# Designing a minibinder for an Evansella macrogolgin

The target is Golgi autoantigen, golgin subfamily b, macrogolgin (with transmembrane signal), 1, from Evansella, possibly a single domain of it.

Target sequence: MNTSITHYMMNVKETVEEAQKELLDIKIIREYDPTEYSYAFKQLKELEEEASVLLETATPEEQVAIREARDLVLYTQEVMTRGI

Starting binder: SPSLGELASELSEAANATRILMGMLMILRMLRDEGQPLDEAAKREALRLAERFLRRRRAERIGRGASANVEDATDEEIAALTEEVARRLRAQQ

Predicted starting complex, target first:
Amino acid sequence: MNTSITHYMMNVKETVEEAQKELLDIKIIREYDPTEYSYAFKQLKELEEEASVLLETATPEEQVAIREARDLVLYTQEVMTRGI
Amino acid sequence: SPSLGELASELSEAANATRILMGMLMILRMLRDEGQPLDEAAKREALRLAERFLRRRRAERIGRGASANVEDATDEEIAALTEEVARRLRAQQ
């Protein structure tokens, strides 16, 4: 059972969705609550680092899934740092 | 419990949502740079349109089967949605 990888992918999904909500709050609706934004960004960074550990023991199929999840994490962070 | 394939599909839809959100931020920046006043109600309506679009795409993909290739929102689809949003926001003046 690939429990740690499915848990990782679920965590990526949940954290990216939270980051999307914080982007909405900060960049589209409100601009003055940076605490939740910074927390979501920190969680995304931790998920990026966790991918490196998981890749060390992943099968080739698992590596594809982990890399795709990491790419989403990185892209979401990039959007979060972009100006508006 | 979800499979790797189901989770990969969920992440692909999350990626489409992030791309659309990026497009919305770019349009809002463009309108602000043009001097257009934007209220919060207009911004929320724009996001409701984007959410409806994503929900429809997800439903269409599920209707084709869970094993269908996950499709990114095309640049044309994103442009069409963001232009519709811009059109609605300008019309509120």

All structures and outcomes here are computed predictions that await experimental testing.

## Step 1: P37D

Q: The starting binder is the first template. Its loop residue P37 has no lasting target contact. What does P37D do?

A: The design ranks about the same, and the template stays. D37 makes no lasting contact either, which probably explains the indifference.

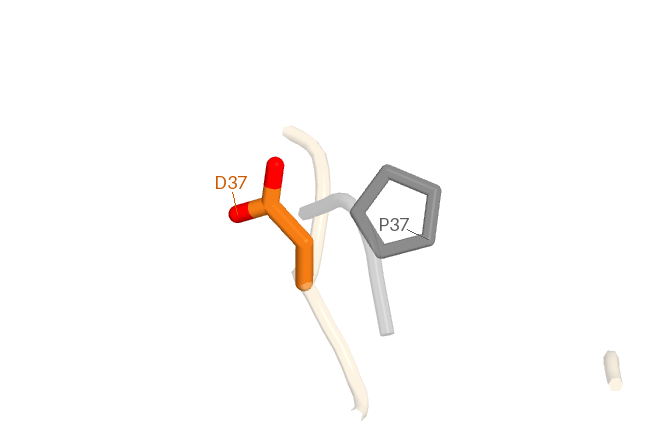
P37D, with no target residue near enough to draw; close-ups show old side chains in gray, new ones in orange and target residues in blue. In every panel, a dashed line is a polar contact in that particular model; some don't hold up in repeat predictions, and the text doesn't count them.

## Step 2: L11A and L25D

Q: On the binder's first helix, L11 nestles among target M9, V12, K13, A69 and L72, while L25 meets target K27, I28 and I84. What follows from L11A with L25D?

A: The pair ranks far worse, with no reliable placement on the target. Both edits remove hydrophobic surface, so either could be responsible.

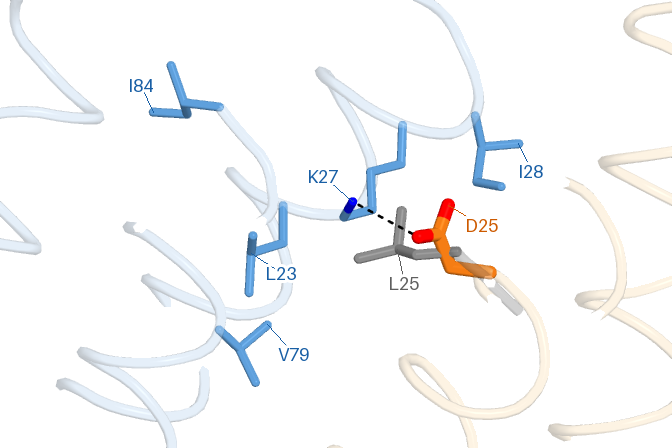
L25D beside target K27, I28 and I84.

## Step 3: L11Y

Q: Can the same largely hydrophobic target pocket take L11Y?

A: This ranks far worse, and the binding mode becomes uncertain. Tyrosine's rigid ring and hydroxyl probably fit poorly where leucine sits.

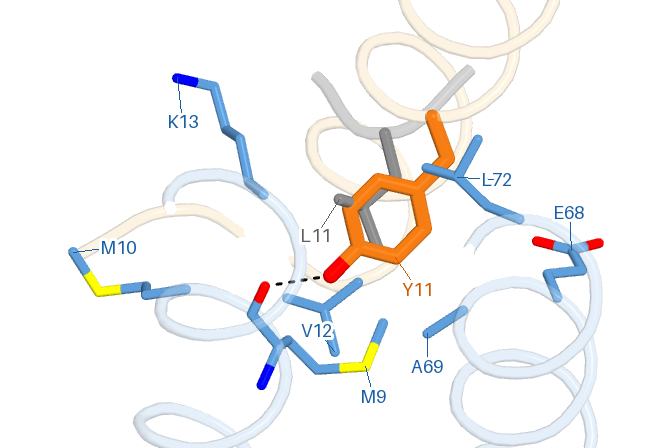
L11Y among target M9, V12, K13, A69 and L72.

## Step 4: L11Y and A17L

Q: Binder A17, also on the first helix, only grazes target Q20. What if A17L accompanies L11Y?

A: Again the design ranks far worse, without a dependable pose. L11Y does that alone, so we learn little about A17L.

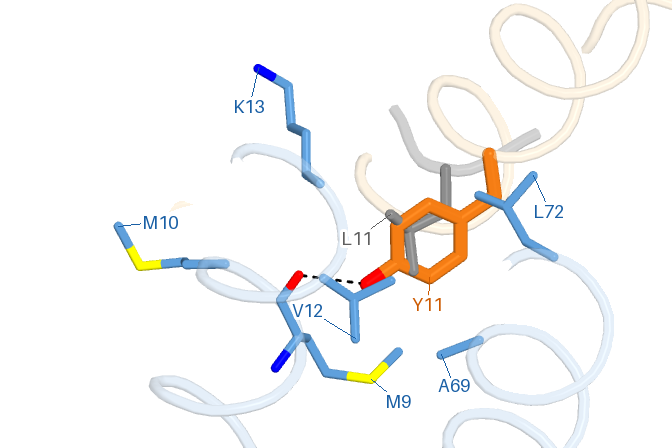
L11Y near target M9, V12 and L72.

## Step 5: L11D and K43Y

Q: K43, on the binder's second helix, touches target I28 and hydrogen-bonds to its backbone. How does K43Y fare alongside L11D in the pocket?

A: Together they rank far worse, and no convincing complex emerges. Burying a charge is usually costly, making D11 a suspect, though K43Y may contribute.

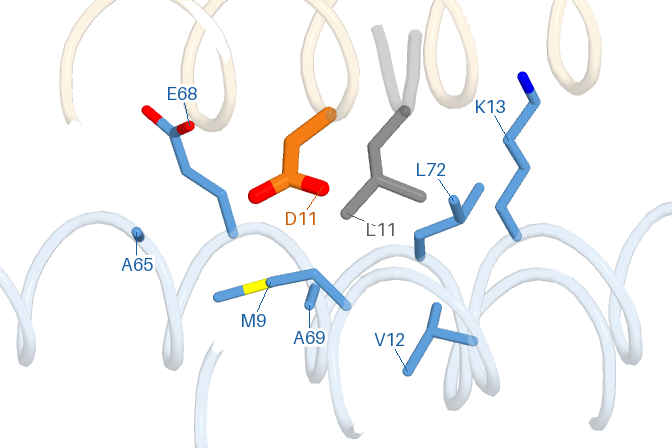
L11D facing target M9, V12, A69 and L72.

## Step 6: L7N and L11Y

Q: Binder L7, a turn before L11, rests on target T6, M9 and M10. What comes of combining L7N with L11Y?

A: The result ranks far worse, with the binder's position unresolved. Any effect of the polar asparagine is hidden behind that of L11Y.

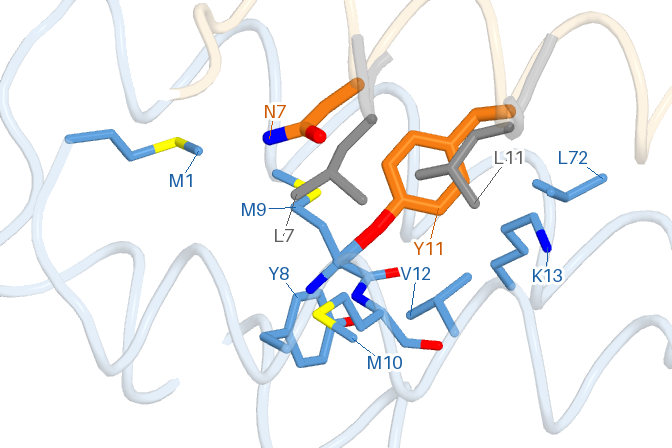
L11Y and L7N near target M9, M10 and L72.

## Step 7: A14Q and L21I

Q: The backbone of binder A14 hydrogen-bonds to target Q20, and binder L21 lies against target Q20 and L23. Where do A14Q and L21I lead?

A: They rank worse. Binder Q14 keeps the bond, touches target K13 and V16, and hydrogen-bonds to the K13 backbone, while binder I21 adds target L24. These gains do not explain the decline.

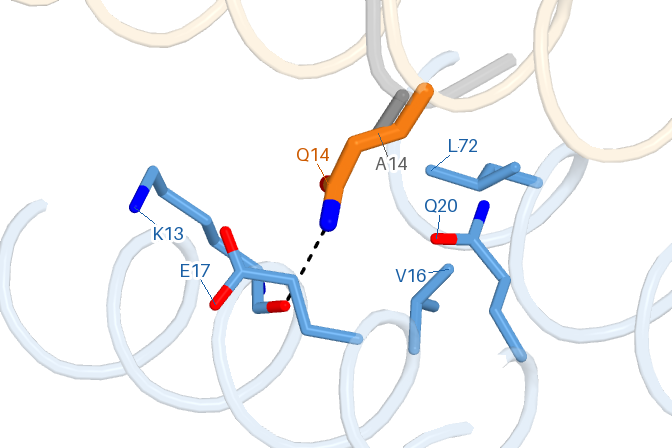
A14Q beside target K13, V16 and Q20.

## Step 8: L7Y and L21K

Q: Binder L7 covers target T6, M9 and M10, and binder L21 meets target Q20 and L23. What about L7Y with L21K?

A: This combination ranks far worse and yields no trustworthy pose. A bulky ring or a new charge could each upset leucine's packing.

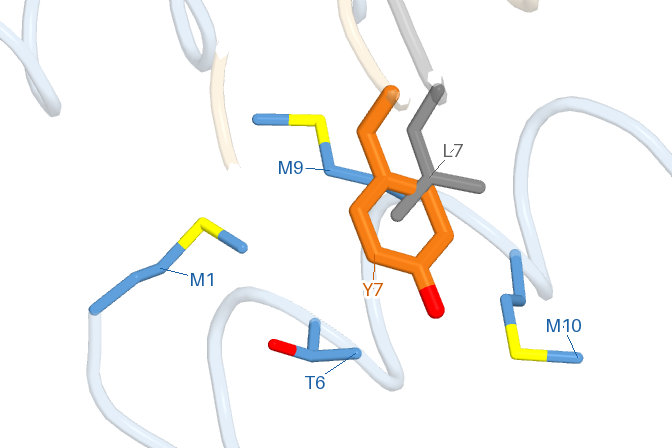
L7Y near target T6, M9 and M10.

## Step 9: L7Q

Q: What does L7Q alone do against target T6, M9 and M10?

A: It ranks worse. Of those partners glutamine keeps only M9, although binder R44 gains a salt bridge to target E31. A polar amide probably covers the methionines less well.

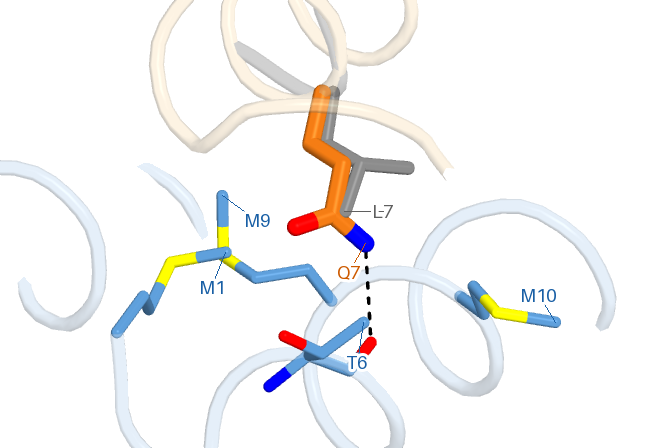
L7Q with target T6, M9 and M10.

## Step 10: A14T

Q: Binder A14 engages target Q20 through its backbone. How does A14T change things?

A: The design ranks better, and A14T enters the template. Threonine keeps the backbone bond and reaches target V16 and L72. Its short, branched side chain plausibly fills space that alanine leaves empty.

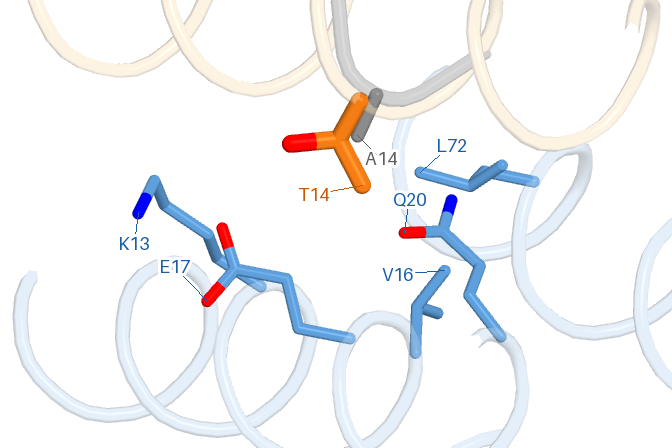
A14T beside target V16, Q20 and L72.

## Step 11: A17V and L25R

Q: Binder A17 just brushes target Q20, and binder L25 contacts target K27, I28 and I84. What happens with A17V and L25R?

A: This pair ranks better, and both edits join A14T in the template. Binder V17 now presses against target Q20, while R25 retains only target I28. Binder R32 and L38 also pick up target I29. Closer packing may help, but neither edit can be credited separately.

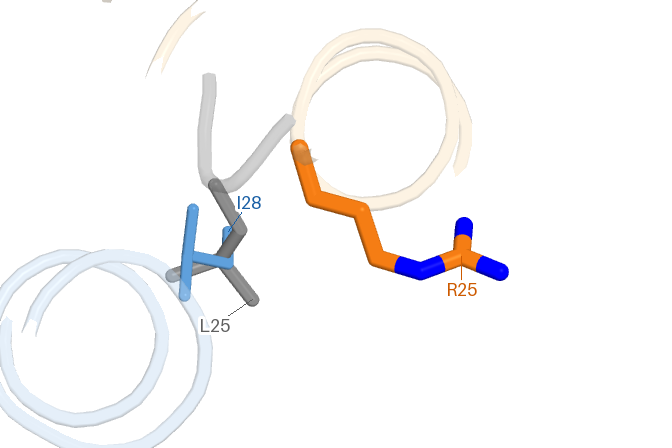
L25R near target I28, with the old binder overlaid on the new pose.

## Step 12: L11S

Q: Binder L11 still sits among target M9, V12, K13, A69 and L72. What is the effect of L11S?

A: The edit ranks far worse. Serine only skims target M9 and L72, and distant contacts with target I28 and I29 disappear too. A small polar residue seems to leave the pocket unfilled.

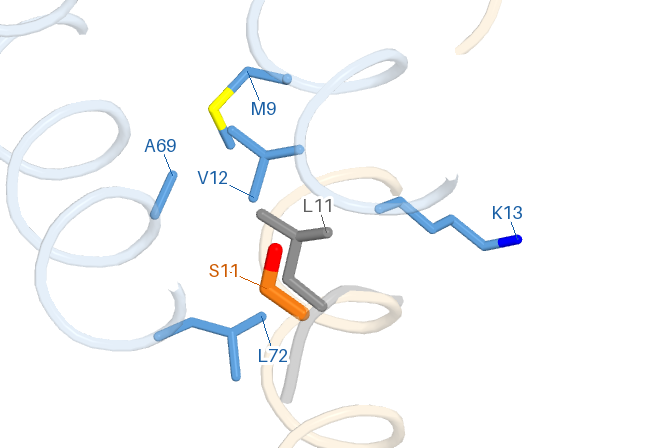
L11S amid target M9, V12, K13, A69 and L72.

## Step 13: T14S and L38K

Q: Binder T14 touches target V16 and L72, and the binder's loop residue L38 leans on target I29. How do T14S and L38K fare?

A: They rank far worse, leaving no credible pose. Serine lacks threonine's methyl group, and lysine brings charge to a hydrophobic contact. Either might matter.

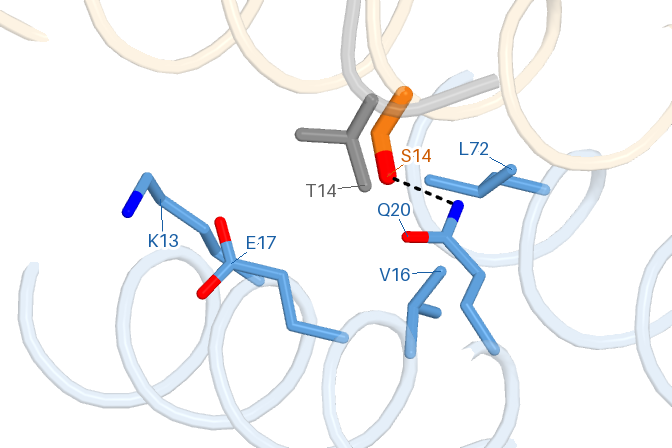
T14S near target V16, Q20 and L72.

## Step 14: L11S and R32T

Q: Late in the binder's first helix, R32 hydrogen-bonds to the target's I29 backbone and forms a salt bridge with target E31. What if R32T joins L11S in the pocket?

A: The design ranks far worse. The pose shifts, binder S11 scarcely reaches target L72, and T32 has no stable partner. L11S is damaging alone, so the cost of R32T is unclear.

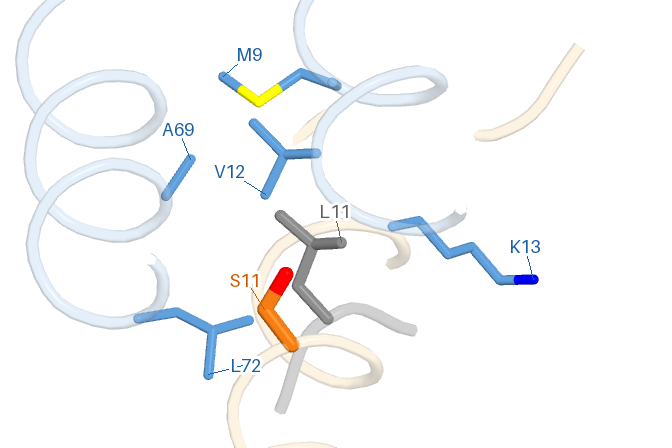
L11S facing target M9, A69 and L72.

## Step 15: L7M and L38M

Q: Binder L7 now touches target T6 and M9, while L38 rests on target I29. What do L7M and L38M bring?

A: The two rank worse. Binder M7 adds target M10, but M38 leaves target I29 and only grazes E31. Binder R32 also loses its bond to I29. That loosening may be the cause, though the edits are not separated.

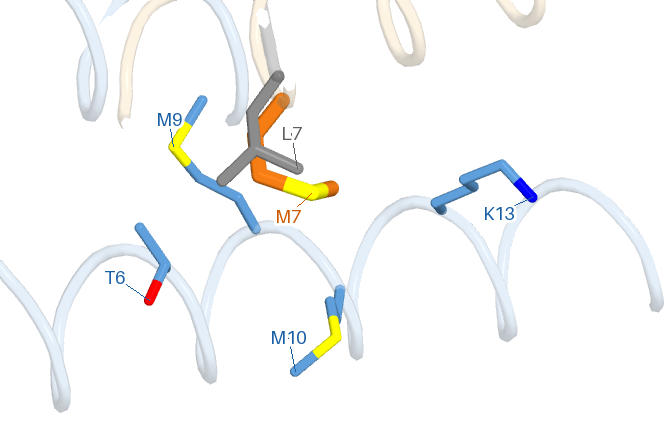
L7M against target T6, M9 and M10.

## Step 16: R29K

Q: In the template, binder R29 hydrogen-bonds to the backbone of target K27 and I28 and forms a salt bridge with target E31. How does R29K, which keeps the charge, compare?

A: It ranks far worse. Lysine gives up those interactions and lies against target I84. Arginine's longer reach and broad guanidinium group probably allow a network that a single amine cannot sustain.

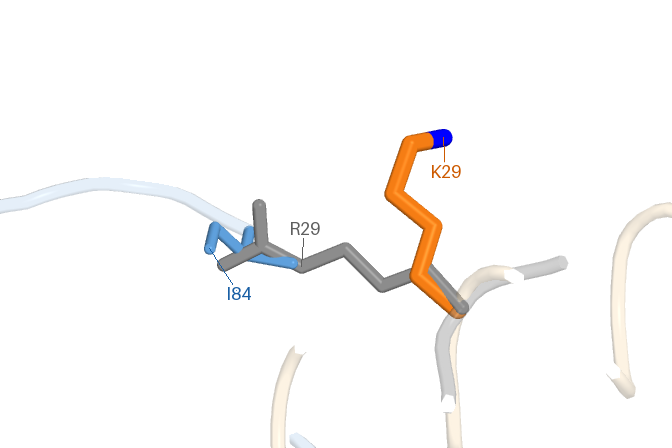
R29K near target I84, with the old binder overlaid on the new pose.

## Step 17: T18L and R32N

Q: Binder T18 hydrogen-bonds to target Q20 and touches Y75 and V79, while binder R32 links to target I29 and E31. What results from T18L with R32N?

A: This design ranks far worse. Binder L18 contacts target Y75 and T76 but cannot replace the hydroxyl's bond to Q20. Binder N32 offers target E31 a hydrogen bond in place of the salt bridge. Both losses could contribute.

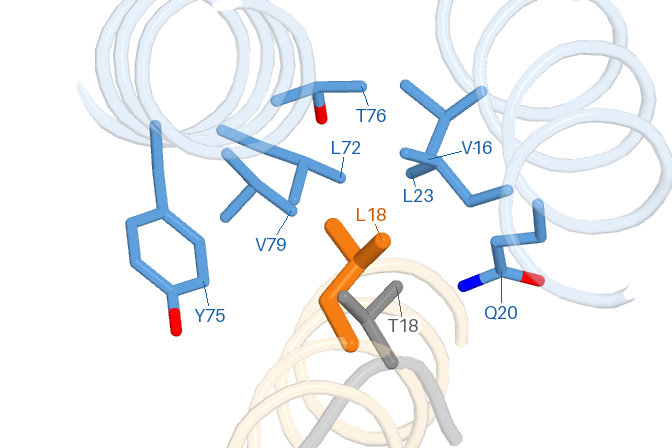
T18L among target Q20, Y75, T76 and V79.

## The final design

The best design carries A14T, A17V and L25R. It ranks far better than the start, and its interface is predicted with confidence.

Final binder: SPSLGELASELSETANVTRILMGMRMILRMLRDEGQPLDEAAKREALRLAERFLRRRRAERIGRGASANVEDATDEEIAALTEEVARRLRAQQ

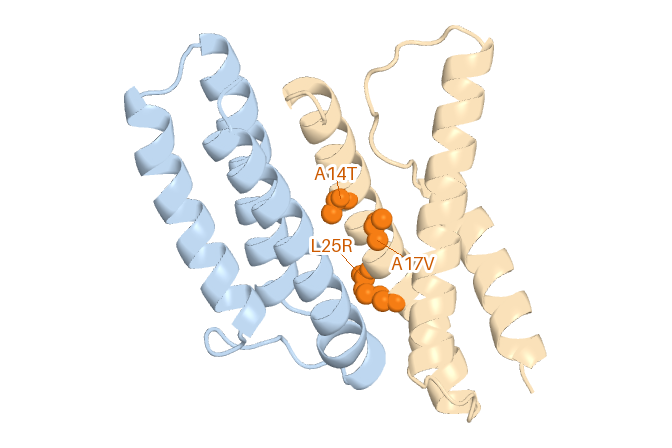
The final complex, with the target in pale blue, the binder in pale orange and changed side chains as orange spheres.

## What this target wants

The predictions favor leucine at binder position 11, filling the pocket around target M9, V12, A69 and L72. Tyrosine and serine each rank far worse there. Leucine is also preferred to glutamine at position 7, over target M9.

Mid-helix, they favor compact, branched residues: binder T14 against target V16 and L72, with V17 and T18 at target Q20. The support is clearest for T14, since positions 17 and 18 change only in pairs.

Around target K27 to E31, they favor arginine at binder position 29, where even lysine falls short. Binder R25, R32 and L38 also engage this stretch, though their individual worth is untested.

Avoid shrinking, enlarging or charging the pocket residue, and be wary of trading away the arginine bonds to the target's backbone and E31. Extra contacts alone do not ensure stronger predicted binding.